Fitting a nanobody to a bacterial gamma-glutamylcyclotransferase

This site poses a problem of mixed chemistry. Its helices and loops put leucines and tyrosines close to arginines and acidic residues, so a binder has to cover greasy surface without stranding the polar groups nearby. The target is a bacterial gamma-glutamylcyclotransferase, or possibly one domain of it, and the binder is a nanobody. Every structure and binding outcome here is a computed prediction, not a measurement.

Target sequence: MTDLFVYGTLLRGAPQGALLAHLPRTDARVAGRLFRMPAGYPALVLLPDDHPERGFVHGELVSGVDPRLLVLLDRYEGVDEGLYVRREVDVLVGLLRRPALVYEGVQPARNGGVPIPSGRWTQAVRRGRV

Starting nanobody: EVQLVESGGGLVQPGGSLRLSCAASGRIDNNYFMGWYRQAPGKGRELVAGIYPAVDLTGYADSVKGRFTISRDNAKNTLYLQMNSLRPEDTAVYYCAFLDIVPAHKGEPGPMYWGQGTLVTVSS

In silico complex, binder last:
Amino acid sequence: MTDLFVYGTLLRGAPQGALLAHLPRTDARVAGRLFRMPAGYPALVLLPDDHPERGFVHGELVSGVDPRLLVLLDRYEGVDEGLYVRREVDVLVGLLRRPALVYEGVQPARNGGVPIPSGRWTQAVRRGRV
Amino acid sequence: EVQLVESGGGLVQPGGSLRLSCAASGRIDNNYFMGWYRQAPGKGRELVAGIYPAVDLTGYADSVKGRFTISRDNAKNTLYLQMNSLRPEDTAVYYCAFLDIVPAHKGEPGPMYWGQGTLVTVSS
Repeated sequence: MTDLFVYGTLLRGAPQGALLAHLPRTDARVAGRLFRMPAGYPALVLLPDDHPERGFVHGELVSGVDPRLLVLLDRYEGVDEGLYVRREVDVLVGLLRRPALVYEGVQPARNGGVPIPSGRWTQAVRRGRV
Repeated sequence: EVQLVESGGGLVQPGGSLRLSCAASGRIDNNYFMGWYRQAPGKGRELVAGIYPAVDLTGYADSVKGRFTISRDNAKNTLYLQMNSLRPEDTAVYYCAFLDIVPAHKGEPGPMYWGQGTLVTVSS
């Protein structure tokens, strides 16, 4: 069983969030930057604590993800197509660091991604209202 | 394009059992999520149990684990919810739901499809 940080289309309230609806979630954040890709989906880049462009990407820590569900999520995230890479990361839950998996976008800035300064994937941001 | 028809609701005593059925029609392959939700009076709709056929996995809300079992009959295109050891707090309208799994990078996901619901009342 593995914990997963989600920050976009798998969030509570999003239609595809139903894929994780049976699992416990808590608000969490990770050091990095968030981008809106041209096709309207989010991509995260992890950044070290001392990076000058570091911000926080806000999302949810999902607990207890079954390995078979990770197979489905890898397909969903297009890992074999080179769009995302599944990474291990420490996320923050309040002040506590928790290990998790995350789907990091592959070079979103070079692939036409537009930064999302808030680090939050909202309905307005999805529709291009940044 | 997917239609869902629930049946099997009714009045049952605490400790009793019911089996809900959801007949699905339309195009159905293995790349979907299907589940049972419920809505009690004055409350929001909550997931009870779900099935992920592509990876042969089922999931349950904590409140029903060990008492409810979700299953699917592929030959009949029917989703079932076996509800055992029923409690008054299980009283709700139960809805069957279907969601096509659309990869994040391939565009807008379609809507969740819902049945009309079937009422389950657990009362002495």

Numbering runs sequentially along each chain and follows no antibody scheme. All mutations are in the nanobody, and each mutant is built on and compared with the baseline, the best design so far.

Problem: What happens to predicted binding if we go with Y52L?

Solution: It is roughly unchanged, so the baseline stays. In CDR2, Y52 lies against target L19, H22 and L69 and hydrogen bonds to H22 and the L19 backbone. Leucine gives all that up and leans on target L72. Hydrophobic contact may be enough at this position.

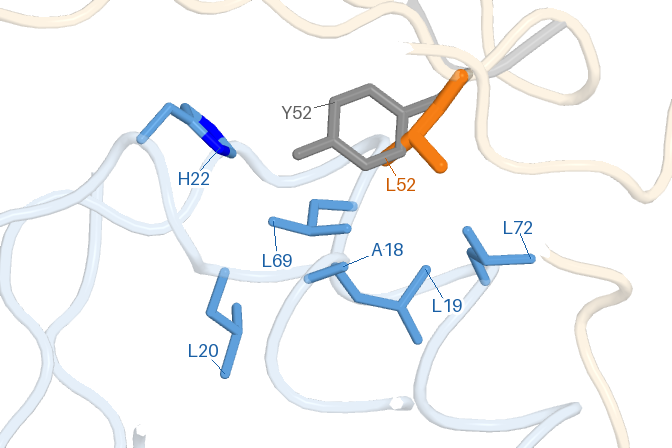
Y52L near target L19, H22, L69 and L72, with the old side chain gray, the new one orange and target residues blue. In every panel, a dashed line is a polar contact in that particular model; only those that persist from model to model count as bonds in the text.

Problem: Does A104V weaken or strengthen the modelled grip?

Solution: Neither, and alanine stays. In CDR3, A104 rests on target Y76, and their backbones share a hydrogen bond. Valine keeps both interactions and also reaches target Y41 and E77, with no apparent benefit.

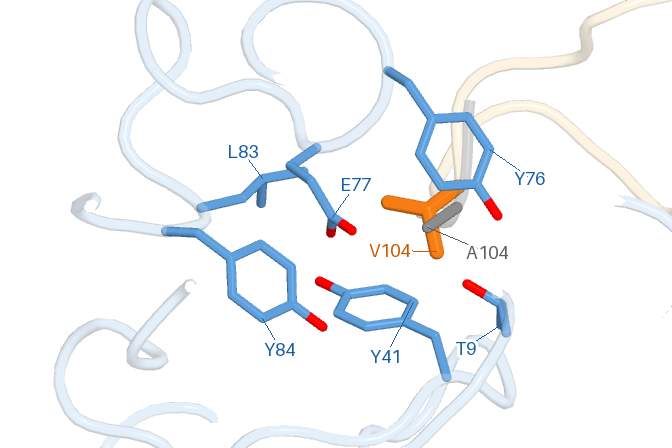
A104V among target Y41, Y76 and E77.

Problem: Gain, loss or no change from L57Y?

Solution: A predicted gain, and this mutant becomes the baseline. In CDR2, L57 touches target D66 and L69. Tyrosine keeps those, adds target R68 and hydrogen bonds to target H22, while the binder's F33 shifts from target A18 to L19. A ring with a polar tip plausibly suits this half greasy, half polar patch.

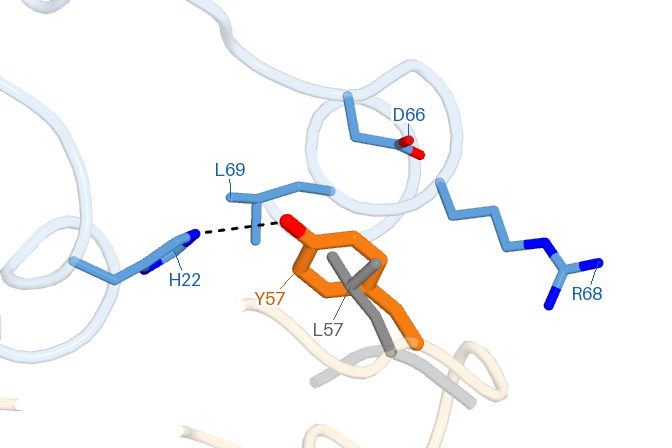
L57Y beside target H22, D66, R68 and L69.

Problem: Is Y52M/D56W/A104G/H105M predicted to improve on the baseline?

Solution: No, it is a large step backward, with no reliable binding pose. The mutations remove Y52's hydrogen bonds, D56's salt bridge to target R68, A104's methyl group against target Y76 and H105's hydrogen bond to target E81. CDR2 and CDR3 change together, so no single mutation can be blamed.

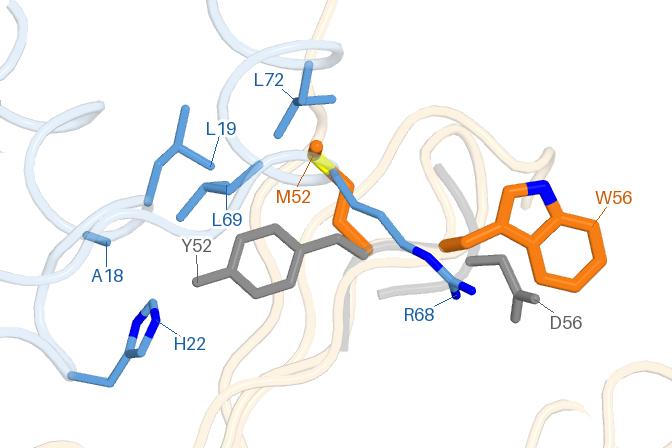
Y52M and D56W laid onto the earlier design's pose, near target L19, H22, R68 and L72.

Problem: What happens to predicted binding with D56S/L99A/I101R/V102P?

Solution: It gets much weaker, and the model cannot place the binder with confidence. Serine drops D56's charge pairing with target R68, and alanine shortens L99's reach toward target Q16. Arginine brings charge to where I101 meets target L19 and L72, and proline may disrupt V102's backbone hydrogen bond to Q16. Any of these could contribute.

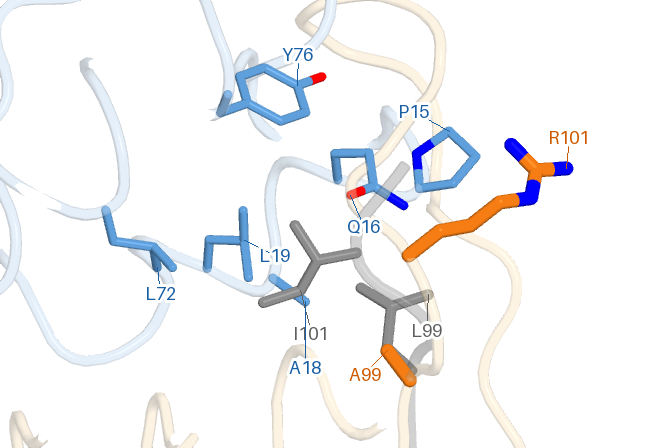
I101R and L99A laid onto the earlier design's pose, near target Q16, L19 and L72.

Problem: Does N31D loosen or tighten the predicted hold?

Solution: Neither, so asparagine stays. This CDR1 residue grazes target L72 as asparagine and R75 as aspartate, probably too lightly for the charge to matter. In CDR3, A104 trades target Y76 for Y41, P103 picks up Y76, and K106 pairs with target E81, with no net effect.

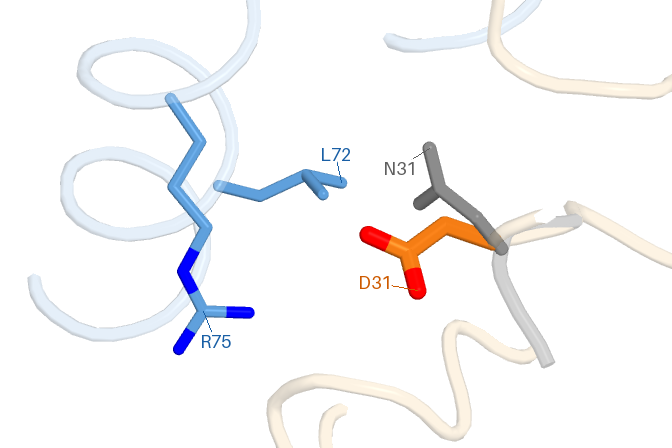
N31D near target L72 and R75.

Problem: Gain, loss or no change from V55I?

Solution: A predicted loss, so the baseline holds. In CDR2, V55 nestles against R68, V71 and L72 on a target helix. Isoleucine keeps only L72, and the binder's F33 slips from target L19 back to A18. The extra carbon seems to disturb the fit in this design.

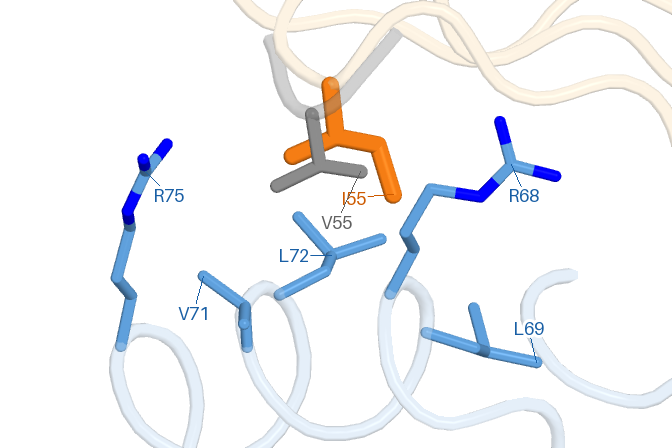
V55I against target R68, V71 and L72.

Problem: Is Y52K expected to beat the baseline?

Solution: No, it is far worse, and no convincing pose emerges. Y52 here covers target L19, H22, L69 and L72. Since leucine is tolerated, the lost hydrogen bonds are an unlikely explanation. More probably, lysine's charge is costly to bury among leucines.

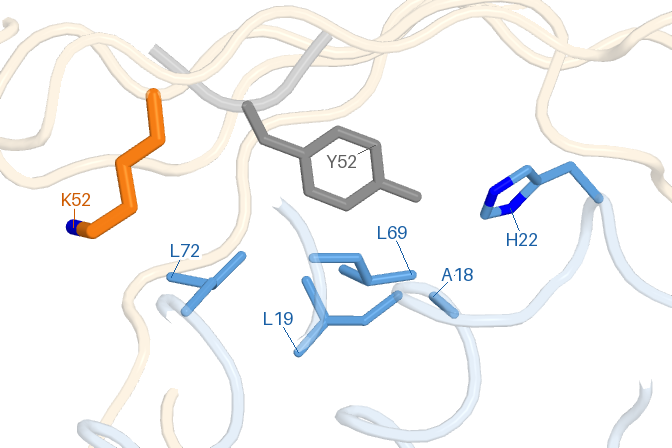
Y52K near target L19, H22, L69 and L72.

Problem: What happens to modelled binding if we go with A104P?

Solution: It improves, giving a new baseline. Proline loses alanine's backbone hydrogen bond to target Y76 but stays against that residue and adds target T9 and Y41. The binder's K106 also gains a salt bridge to target E81. Valine adds contacts too without helping, so proline's advantage may lie in its compact ring and its stiffening of CDR3.

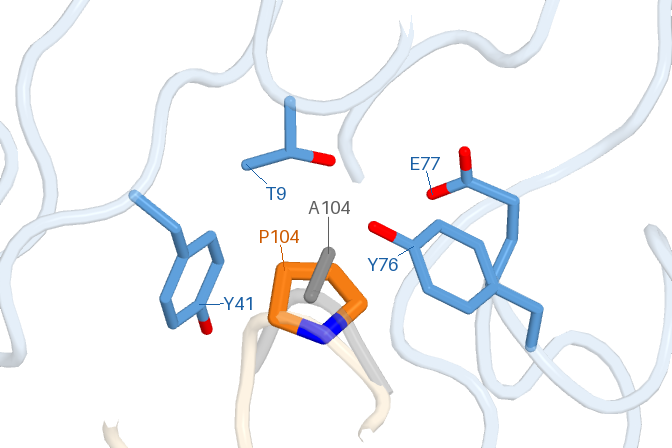
A104P among target T9, Y41 and Y76.

Problem: Does D56Y/Y57Q/G59W/I101V weaken or strengthen the predicted grip?

Solution: It weakens it greatly, leaving no trustworthy pose. CDR2 loses D56's salt bridge to target R68 and Y57's ring, and takes on a bulky tryptophan where G59 just brushes target H22. Valine also shortens I101, which spans target L19, L72 and Y76. These effects cannot be separated.

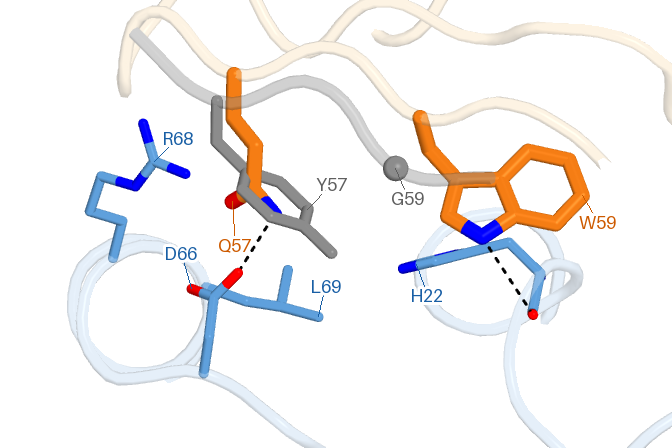
Y57Q and G59W near target H22, D66, R68 and L69.

Problem: Gain, loss or no change from K106Y?

Solution: No predicted change, and lysine stays. Tyrosine replaces this CDR3 residue's salt bridge to target E81 with only a faint contact. The charge pair seems to contribute little, as is common where water can reach.

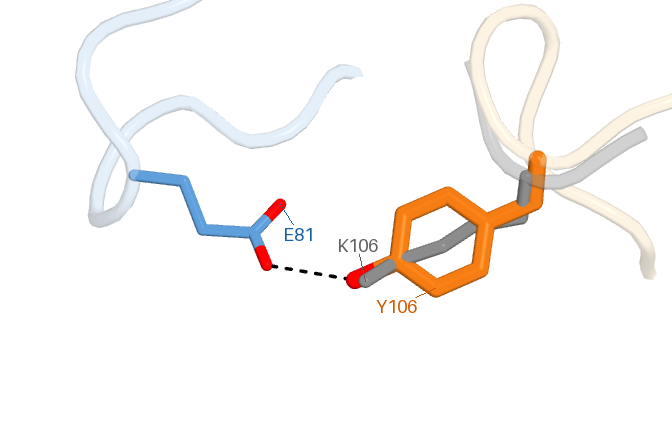
K106Y beside target E81.

Problem: Is Y57W a predicted improvement on the baseline?

Solution: No, it is a large step backward. Tryptophan still touches target H22, R68 and L69, but hydrogen bonds to target D66 instead of H22. The binder's Y52 loses its hydrogen bonds and its contact with target L19 and meets R75, while framework Y37 reaches target A18. The larger ring appears to push the interface out of register.

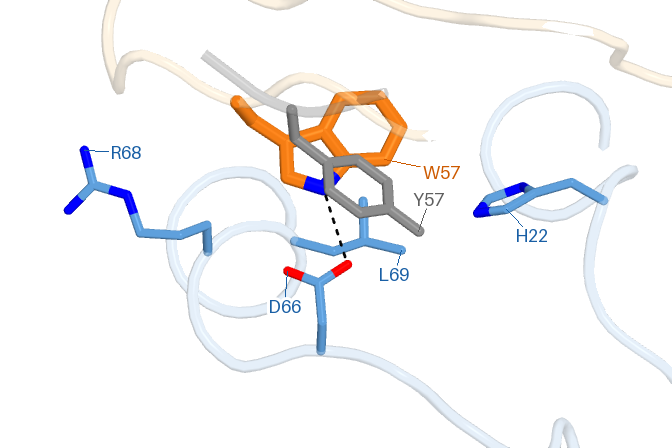
Y57W beside target H22, D66, R68 and L69.

Problem: What happens to predicted binding with P104L?

Solution: It gets weaker, so proline stays. Leucine keeps target T9, Y41 and Y76, adds Y84 and restores the backbone hydrogen bond to Y76. However, the binder's V102 loses its hydrogen bond to target Q16, and H105 loses its hold on target Y41 and its hydrogen bond to E81. Accommodating leucine seems to unsettle the surrounding loop.

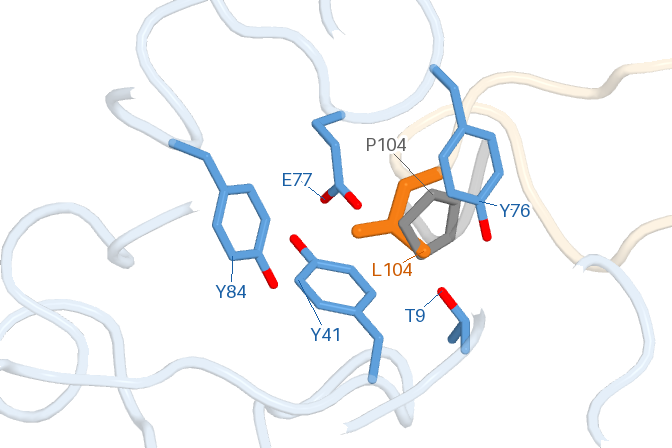
P104L among target T9, Y41, Y76 and Y84.

Problem: Does F33I/V55I/H105N/G110P loosen or tighten the modelled hold?

Solution: It tightens it, and all four mutations enter the baseline. In CDR1, I33 touches both target A18 and L19, where phenylalanine reached only L19. I55 swaps target V71 for L69. In CDR3, N105 keeps target Y41 and L83 but drops the hydrogen bond to E81, and P110 skims target P15, where glycine had no steady contact. The binder's L99 gains target L19, and K106 loses its salt bridge. Better coverage of L19 or a stiffer loop could explain the gain, but this mutant isolates neither.

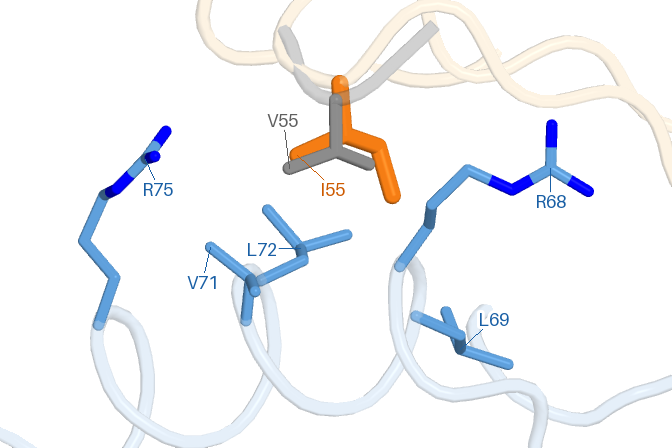
V55I beside target R68, L69, V71 and L72.

Problem: Gain, loss or no change from A54Y/Y57N/I101V/E108Q?

Solution: A large predicted loss. Y54 turns alanine's slight touch on target R75 into close contact and a hydrogen bond, and I55's backbone bonds to target R68. But N57 replaces tyrosine's broad contact with just a hydrogen bond to target D66, V101 lets go of target L19 and L72, and Q108 loses the salt bridges to target R126 and R127. The binder's L99 also leaves L19. Lost hydrophobic coverage is a plausible cause, though the blame cannot be divided.

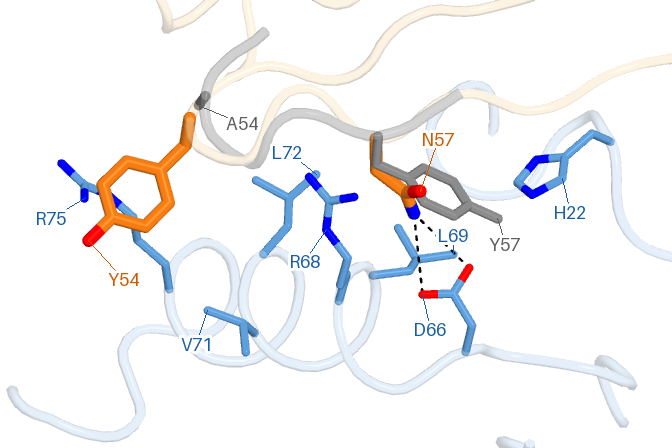
Y57N and A54Y near target H22, D66, L69 and R75.

Problem: Is P104M expected to do better than the baseline?

Solution: No, it is far worse. Methionine keeps proline's present neighbours, target Y41, Y76 and Y84, and adds E77. Meanwhile the binder's L99 loses target L19 and I101 loses Y76. As with leucine, a longer, more flexible side chain seems to cost contacts elsewhere in CDR3.

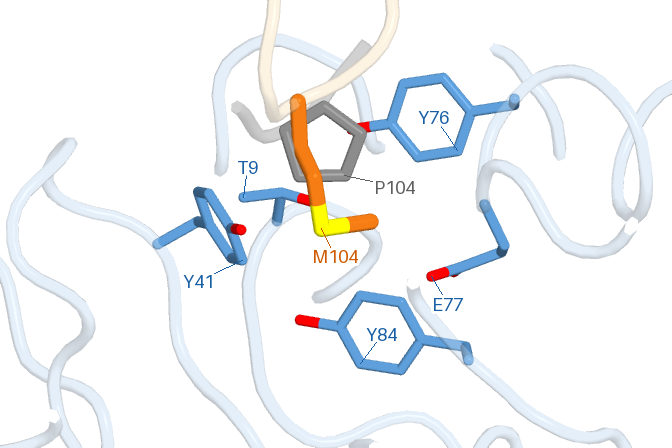
P104M among target Y41, Y76, E77 and Y84.

Problem: What happens to predicted binding if we go with I55V?

Solution: Nothing really, so isoleucine stays. Valine keeps target R68 and L72 and trades L69 for V71. This suggests that V55I is not what drives the gain from F33I/V55I/H105N/G110P, and that its earlier penalty depends on the surrounding residues.

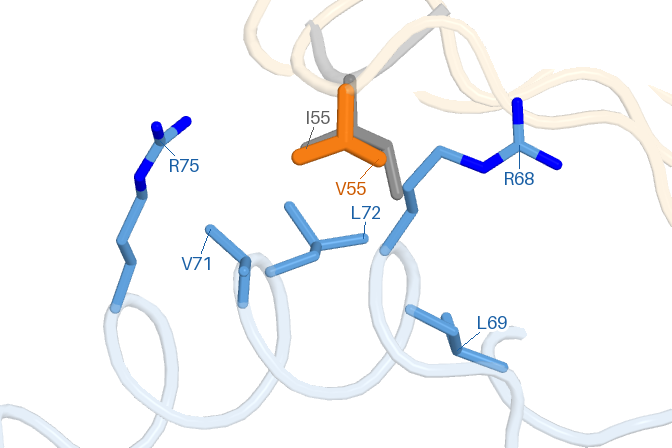
I55V against target R68, L69, V71 and L72.

Problem: Does E108L weaken or strengthen the predicted grip?

Solution: Neither, and glutamate stays. In CDR3, E108 forms salt bridges with target R126 and R127, whereas leucine only brushes R126. The binder's L99 also loses target L19. The lost contacts do not explain the even result, but they do appear dispensable here.

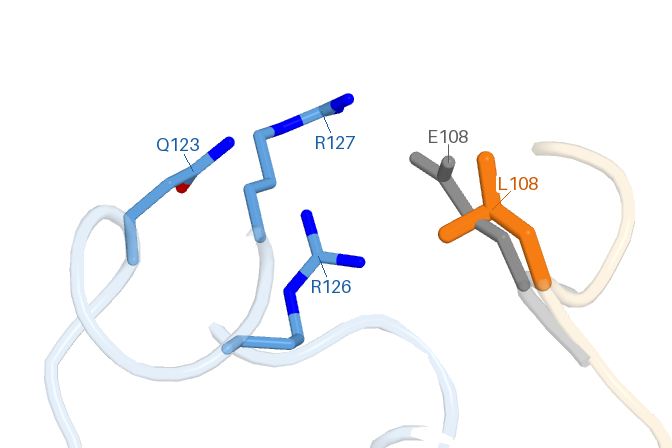
E108L near target R126 and R127.

The best design overall carries F33I/V55I/L57Y/A104P/H105N/G110P. It is predicted to bind far better than the starting nanobody, with a confidently modelled interface.

Final nanobody: EVQLVESGGGLVQPGGSLRLSCAASGRIDNNYIMGWYRQAPGKGRELVAGIYPAIDYTGYADSVKGRFTISRDNAKNTLYLQMNSLRPEDTAVYYCAFLDIVPPNKGEPPPMYWGQGTLVTVSS

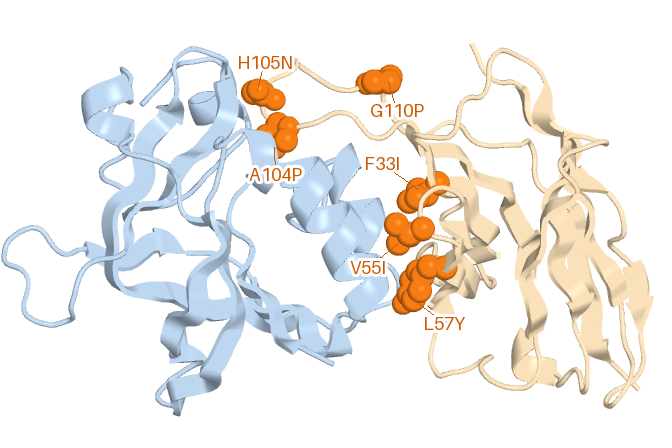
The final complex, with the target pale blue, the binder pale orange and side chains that differ from the start as orange spheres.

The predictions favor a binder that covers target L19, L69 and L72 with uncharged, largely hydrophobic side chains. Binder I33, Y52, I55 and I101 do this in the final design, though leucine also serves at 52 and valine at 55. Every mutant that replaces I101 fares badly, but always alongside other mutations, and the same is true of D56. Binder position 57 favors tyrosine, with its ring against target R68 and L69 and a hydrogen bond to H22. Position 104 favors compact, rigid proline against target Y41 and Y76, in a loop that keeps its backbone hydrogen bonds from D100 and V102 to target Q16.

The salt bridges from binder positions 106 and 108 each look optional. What the predictions argue against is lysine at 52, tryptophan at 57 and long side chains at 104. At those last two positions, extra bulk appears to cost more among neighbouring residues than it gains locally.